# Edits to a minibinder against a Bacillales DNA methyltransferase

The target is methylphosphotriester-DNA--protein-cysteine S-methyltransferase from Bacillales.

Target sequence: MKMLGSVPTELEWQAIEDNNAKVDKEFVYAVTSTKICCRPSCPSKNPNKENVRIYRNVELAMEAGFRPCKRCKPGGIRLPDEIWTDQMNQYMDQNYTEHITLQFLADTFHGSPYHLQRVYKKAKGYSPTEYLQKVRINKAVELLQNTGLSVEEVGHQVGLHNTSYFITLFKSLVGTTPKQYKKTLEGR

Starting binder: GEVLRMLRDFEAGVRHYLRFVELAIEEILRDGPTDYSIRKLRAFVEHLLRFIREDLREILRVWREEQ

Computed backbone of the complex, before any changes:
């Protein structure tokens, strides 16, 4: 029992599914199929519940043969740049319909445009603008798949009010125009 | 000049990282110290100090080139 860790309780599993950072200091979870242990808030894909064991701390998981996840660093301290860039992504995920500029992000997150862009690119490998574009286009794809909205309406709903720009961006990221994409869905 | 722009960015960065230190201290004052919270405070202070040292070094380098 101690060597294998415990089966997650319903509350522990809910925290993992919800990426609940409030419990990061109470336990780690270990994935038997990958031999990796993670904090509950780990940004990686959720594992199958059947493969999950709970340890009170990372040291116990490591003694049991699990390696700490390099993304979430269980038992470690997240540094300001990691926290900051994750907060910016969460904001963009939740507010992608709003007008968001680099200056607005810098003001909101108490930095300068130069510093923000440099740190974000180093931490993420892409710019905040590139991230926002991907969020909006992913949502546009969902809208085209799940609604009857026109191309113009889809662009507006994802915060891209210039339809020509939306079409160009969509084509660059998806590979076809929104109209062509919509047509393939109707034809199956 | 460029040095003045860099000083404005430096000031903004100092405020930014200092806010992380302040929040870490507030957590300790509210909940009491733990090994985790003390290590977090130390890490955030060290991050702020590294930022200050590195950015100030670059500002001084640019200033000398402008002379």
């Amino acid at each position: 029992m101690k060597m294998l860790g415990s089966v997650p309780t319903e509350l522990e599993w809910q925290a993992i599914e919800d990426n609940n950072a409030k419990v990061d200091k109470e336990f780690v979870y270990a994935v038997t199929s990958t031999k990796i242990c993670c904090r509950p808030s780990c940004p990686s894909k959720n594992p199958n519940k059947e493969n999950v064991r709970i340890y009170r701390n990372v040291e116990l998981a490591m003694e049991a043969g699990f390696r700490p996840c390099k993304r979430c660093k269980p038992g470690g301290i997240r540094l300001p740049d990691e926290i900051w860039t994750d907060q910016m992504n969460q904001y963009m995920d939740q507010n992608y319909t709003e007008h968001i500029t680099l200056q607005f992000l810098a003001d909101t997150f108490h930095g300068s445009p130069y510093h923000l862009q440099r740190v974000y690119k180093k931490a993420k490998g892409y710019s905040p603008t590139e991230y926002l574009q991907k969020v909006r286009i992913n949502k546009a794809v969902e809208l085209l798949q799940n609604t009857g909205l026109s191309v113009e309406e889809v662009g507006h709903q994802v915060g891209l009010h210039n339809t020509s720009y939306f079409i160009t961006l969509f084509k660059s990221l998806v590979g076809t125009t929104p109209k062509q994409y919509k047509k393939t869905l109707e034809g199956r | 000049g460029e040095v003045l722009r860099m000083l404005r960015d430096f000031e903004a960065g100092v405020r930014h990282y200092l806010r992380f230190v302040e929040l870490a201290i507030e957590e300790i004052l509210r909940d009491g110290p733990t090994d985790y919270s003390i290590r977090k405070l130390r890490a955030f202070v060290e991050h702020l100090l590294r930022f200050i040292r590195e950015d100030l070094r670059e500002i001084l380098r640019v200033w000398r080139e402008e002379q």

All structures and outcomes here are computed predictions, and none was measured in a laboratory.

Trial 1. With K40L, the binder is predicted to grip the target about as well as before. In the binder's second helix, leucine rests against target I77 just as lysine did, suggesting that a hydrocarbon chain suffices for this contact. Binder R39 also reaches I77, and binder F44 reaches target L79, without net benefit. The edit is dropped.

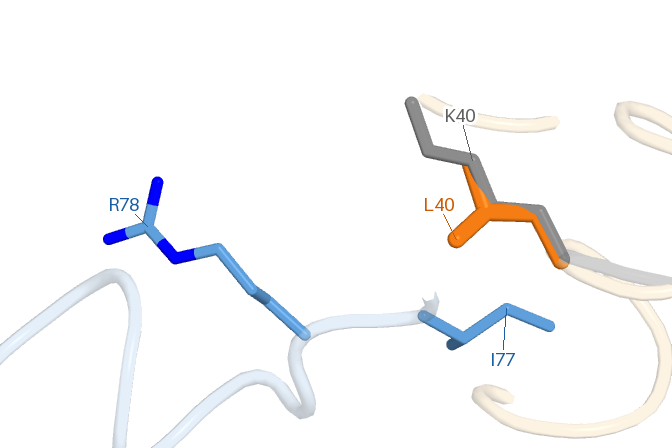
K40L near target I77 and R78, with the old binder overlaid on the new pose; close-ups show old side chains in gray, new ones in orange and target residues in blue. Each close-up shows one of several predicted models, with close polar atoms joined by dashes; the discussion ignores those that don't recur across predictions.

Trial 2. A12M leaves predicted binding about level with the starting design. Alanine, in the first helix, only grazes the target's H110–S112 loop. The longer methionine lies against G111 and S112, but the added contact brings no clear gain, and A12 stays.

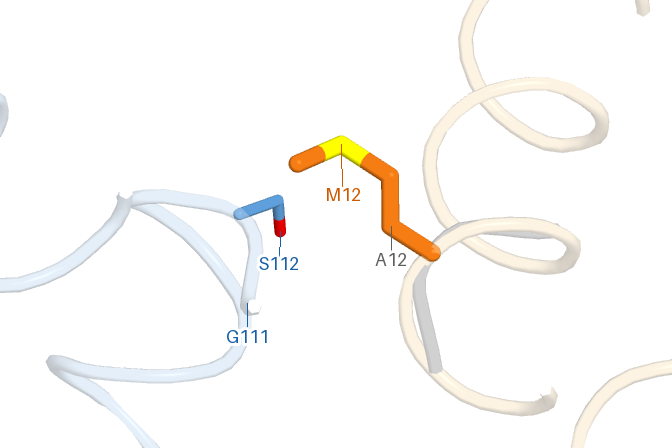
A12M beside target G111 and S112, with the old binder overlaid on the new pose.

Trial 3. Our model suggests that H16G enhances recognition of the target. The first-helix histidine packed against target W84 and H110 and hydrogen-bonded to the backbone of F109 and H110, whereas glycine hardly makes contact. However, binder R5 now meets target Y114, and binder A12 settles against target S112. Removing the side chain may let the helix sit more closely. This becomes the best design so far.

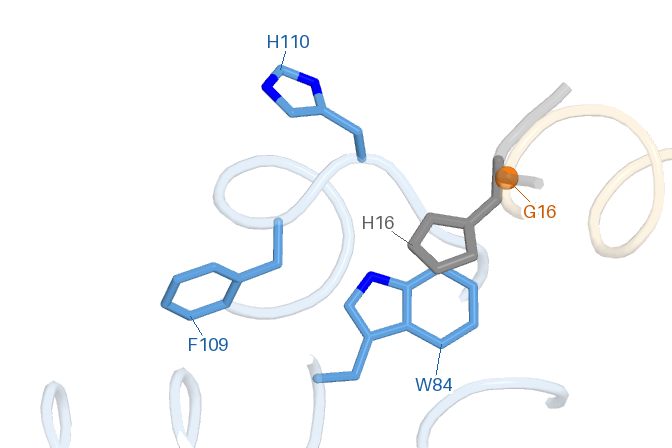
H16G with target W84, F109 and H110.

Trial 4. Applied to the best design so far, F44W is predicted to disfavor binding strongly. Phenylalanine in the second helix covered the nonpolar target residues P80 and I83, and with tryptophan no reliable complex emerges. The larger ring may be hard to accommodate in this version of the binder. F44 stays.

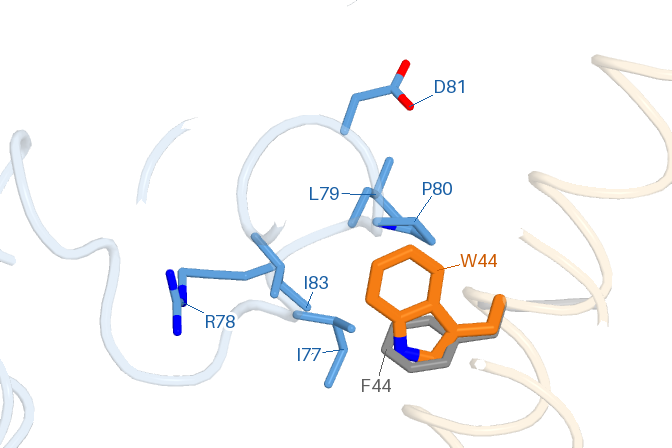
F44W overlaid on the earlier pose, beside target I77–D81 and I83.

Trial 5. With D31E, the binder's modelled grip is about the same. Both acids form a salt bridge from the first helix to target K25, so the extra methylene appears to matter little. The edit is not kept.

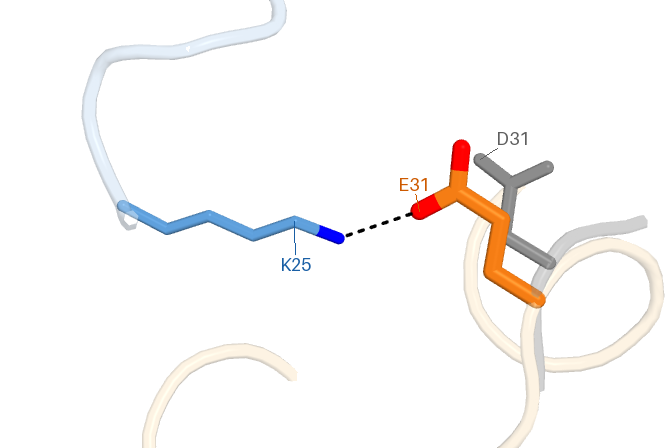
D31E with target K25.

Trial 6. G16S and F44E together make predicted binding deteriorate sharply, leaving no dependable pose. Serine adds a side chain near target W84 and H110, while glutamate replaces the ring on target P80 and I83 with a charge. Burying an acid there is probably costly, but the two effects cannot be separated. Both edits are discarded.

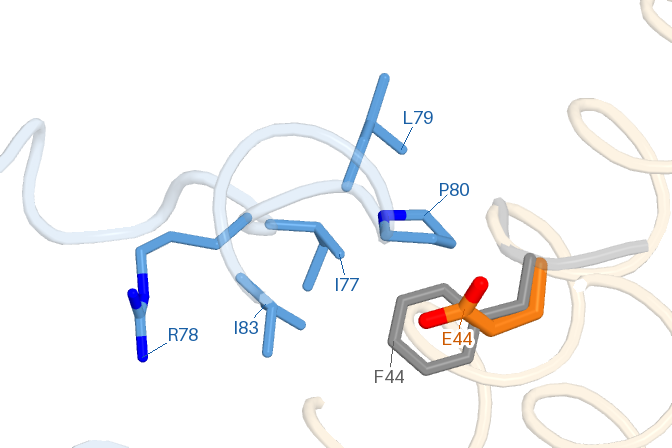
F44E overlaid on the earlier pose, beside target I77–P80 and I83.

Trial 7. Our model suggests that A12I greatly hinders recognition. Alanine lay against target S112, and the isoleucine variant cannot be placed with confidence. A branched side chain may fit poorly against the loop in this setting, although no contacts are available to confirm that. A12 stays.

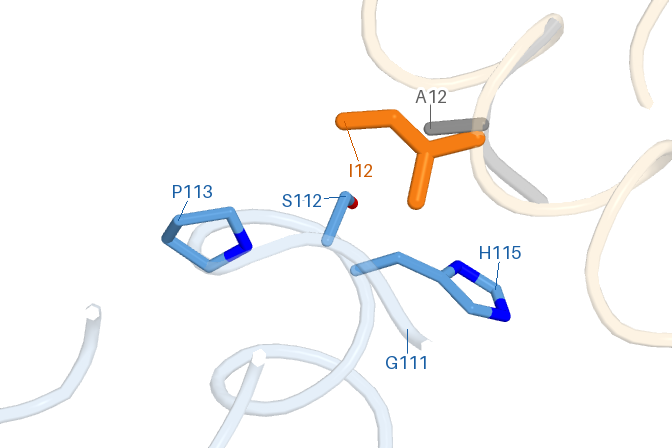
A12I overlaid on the earlier pose, near target G111, S112, P113 and H115.

Trial 8. Applied to the best design so far, G13D with G16N strongly disfavors computed binding. These first-helix glycines only brushed the target, G13 at H115 and G16 at W84 and H110. With polar side chains at both, no convincing pose remains. Crowding is possible, but this trial singles out neither edit. Both are dropped.

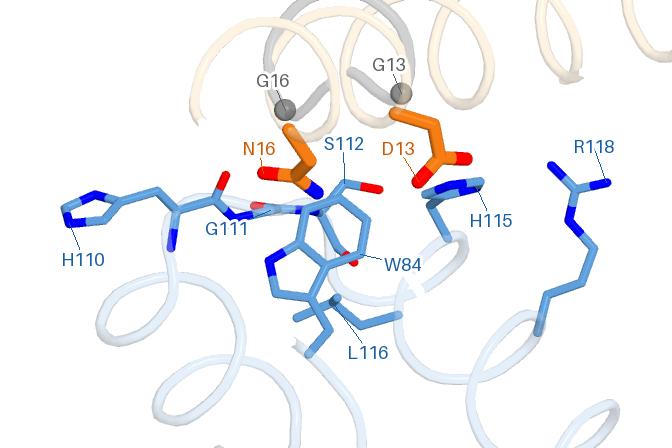
G13D and G16N overlaid on the earlier pose, near target W84, H110–S112, H115, L116 and R118.

Trial 9. With F20L and K40N, the binder is expected to grip far more weakly, and its placement becomes uncertain. F20, in the first helix, covered target P80, I83 and W84, while K40 lay along target I77. Both replacements offer less nonpolar surface, which plausibly explains the loss, though their shares are unknown. Neither is kept.

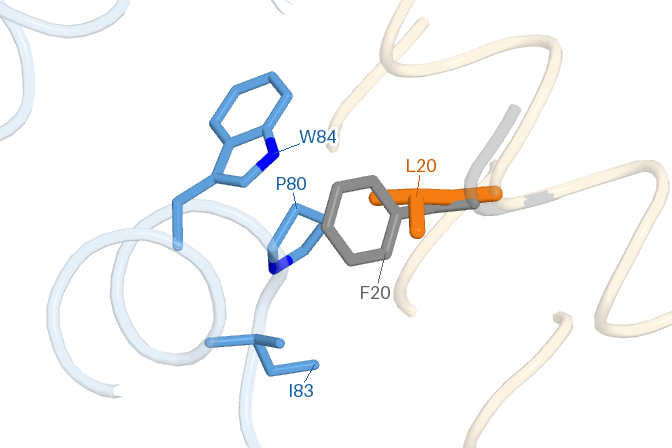
F20L overlaid on the earlier pose, with target P80, I83 and W84.

Trial 10. G13D alone causes a steep fall in predicted binding. The glycine's faint contact with target H115 gives way to no reliable pose, so this version of the binder rejects the aspartate even without G16N. It may be unable to position the charge beside suitable partners. G13 stays.

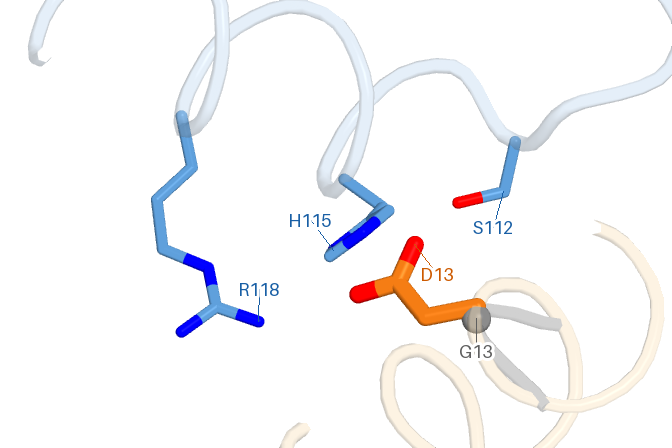
G13D overlaid on the earlier pose, near target S112, H115 and R118.

Trial 11. Our model suggests that G13D combined with F44W enhances recognition, although each was very harmful alone. Where glycine only brushed target H115, D13 packs against S112 and H115 and hydrogen-bonds to the side chain and backbone of S112. W44 retains phenylalanine's contacts with target P80 and I83, adds L79, and hydrogen-bonds to the R78 backbone, which phenylalanine's ring cannot do.

Elsewhere, binder G16 and R19 gain hydrogen bonds to target H110, and binder D9 packs against target S112. Binder R5 and D9 leave target Y114, and binder D55 loses its salt bridge to target R118. The pair may support a slightly different seating that neither edit can sustain alone. Both are carried forward.

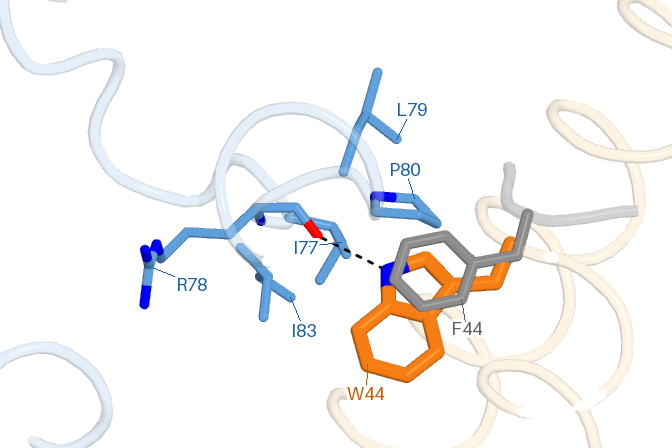
F44W with target I77–P80 and I83.

Trial 12. Applied to the best design so far, A12I is predicted to favor binding. Isoleucine extends alanine's contact with target S112 to G111, while the backbone hydrogen bond between binder G16 and target H110 disappears. The same edit was strongly unfavorable in trial 7, so D13 and W44 presumably position the helix to accept it. I12 is kept.

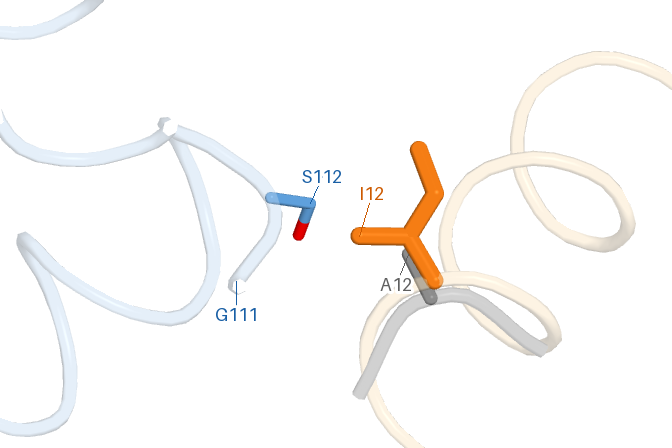
A12I against target G111 and S112.

Trial 13. With G16N and D55E, the binder's predicted grip is much worse. The pose shifts, taking position 16 from beside target W84 and H110 to E59 and I77. Binder I12 and D13 lose their packing on target S112, and binder Y17 loses target W84. Neither acid at second-helix position 55 makes a lasting contact, which points tentatively to the asparagine. Both edits are discarded.

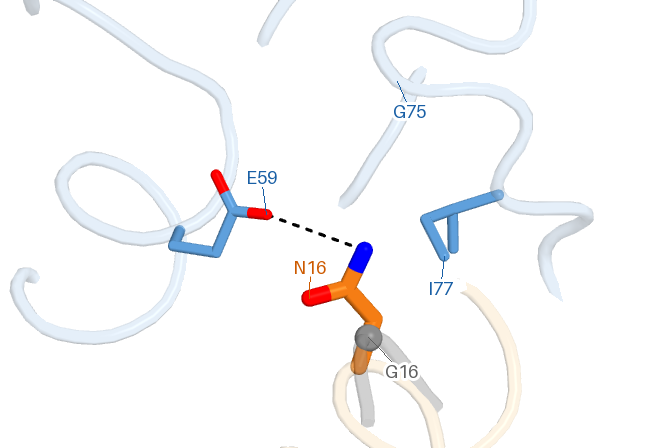
G16N near target E59, G75 and I77, with the old binder overlaid on the new pose.

Trial 14. G16N alone also makes modelled binding deteriorate sharply, with no trustworthy pose. It is therefore sufficient for a large loss without D55E. The starting binder accommodated histidine here, but the present arrangement may leave little room for a side chain beside target W84 and H110. G16 stays.

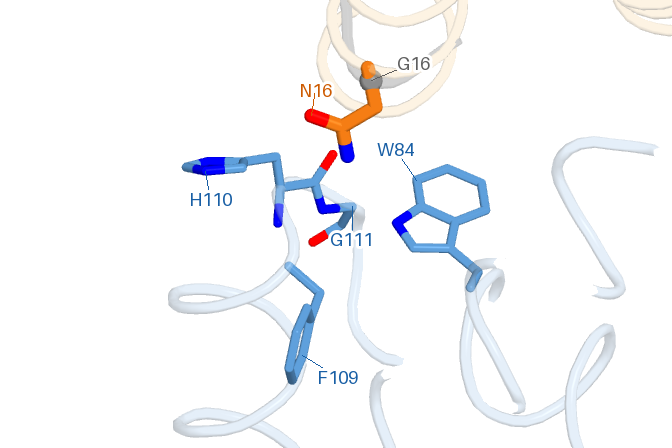
G16N overlaid on the earlier pose, near target W84 and F109–G111.

Trial 15. Our model suggests that Y36F severely hinders recognition. Tyrosine in the second helix rested on target I77, whereas phenylalanine holds no consistent contact. Only a hydroxyl is removed, and it had no identified hydrogen bond to the target, so the contacts do not explain the size of the loss. Y36 stays.

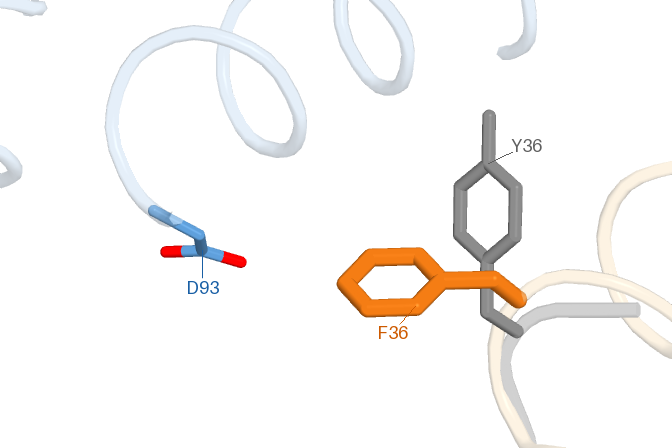
Y36F with target D93, with the old binder overlaid on the new pose.

Trial 16. Applied to the best design so far, V21I is predicted to disfavor binding strongly, and no reliable complex forms. This first-helix valine had no stable target contact, so the interface offers no explanation. The extra carbon might disturb packing between the binder's helices. The edit is dropped.

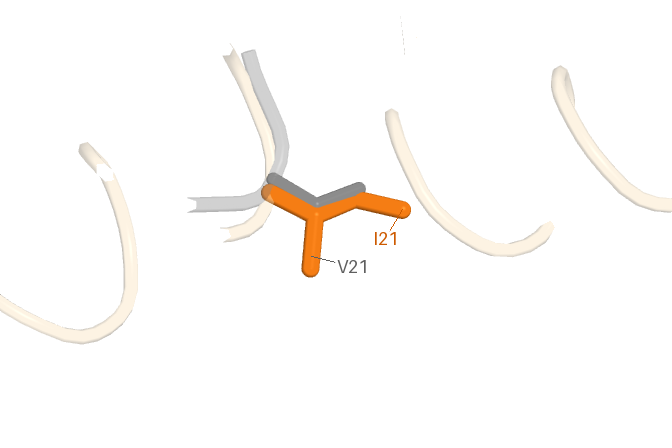
V21I overlaid on the earlier pose, with no target residue close enough to draw.

The best design overall comes from trial 12 and carries A12I, G13D, H16G and F44W. Its predicted binding is far better than that of the starting binder, and its interface is modelled with confidence.

Final binder: GEVLRMLRDFEIDVRGYLRFVELAIEEILRDGPTDYSIRKLRAWVEHLLRFIREDLREILRVWREEQ

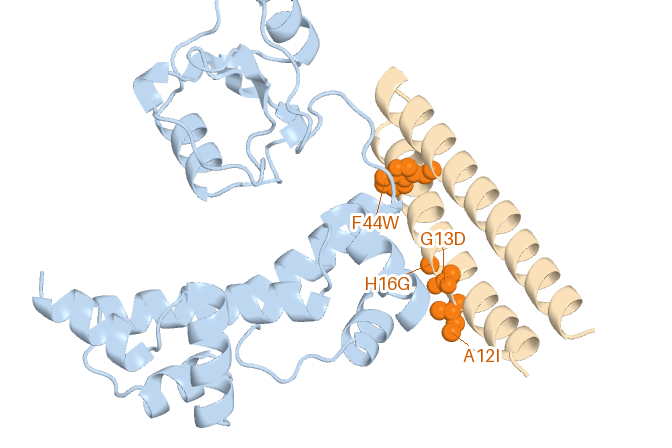
The final complex, with the target in pale blue, the binder in pale orange and side chains that differ from the start as orange spheres.

For this target, the predictions favor aromatic cover over the L79, P80, I83 and W84 patch, supplied by binder F20 and W44. Binder Y17 and H47, untested by edits, add packing on target P80 and hydrogen bonds to D81, while Y17 and F51 contact target H115. Target I77 is best met by tyrosine at binder position 36 and a side chain with a substantial hydrocarbon portion, lysine or leucine, at 40.

Along the target's H110–S112 loop, the predictions favor glycine at binder position 16, a hydrogen-bonding aspartate at 13 and a nonpolar isoleucine at 12, flanked by D9 and R19. These preferences are linked: D13 and W44 help only as a pair, and I12 helps only once they are present. The predictions argue against G16N, Y36F and V21I and, less specifically because they were tested in pairs, against an acid at 44 or smaller side chains at 20 and 40.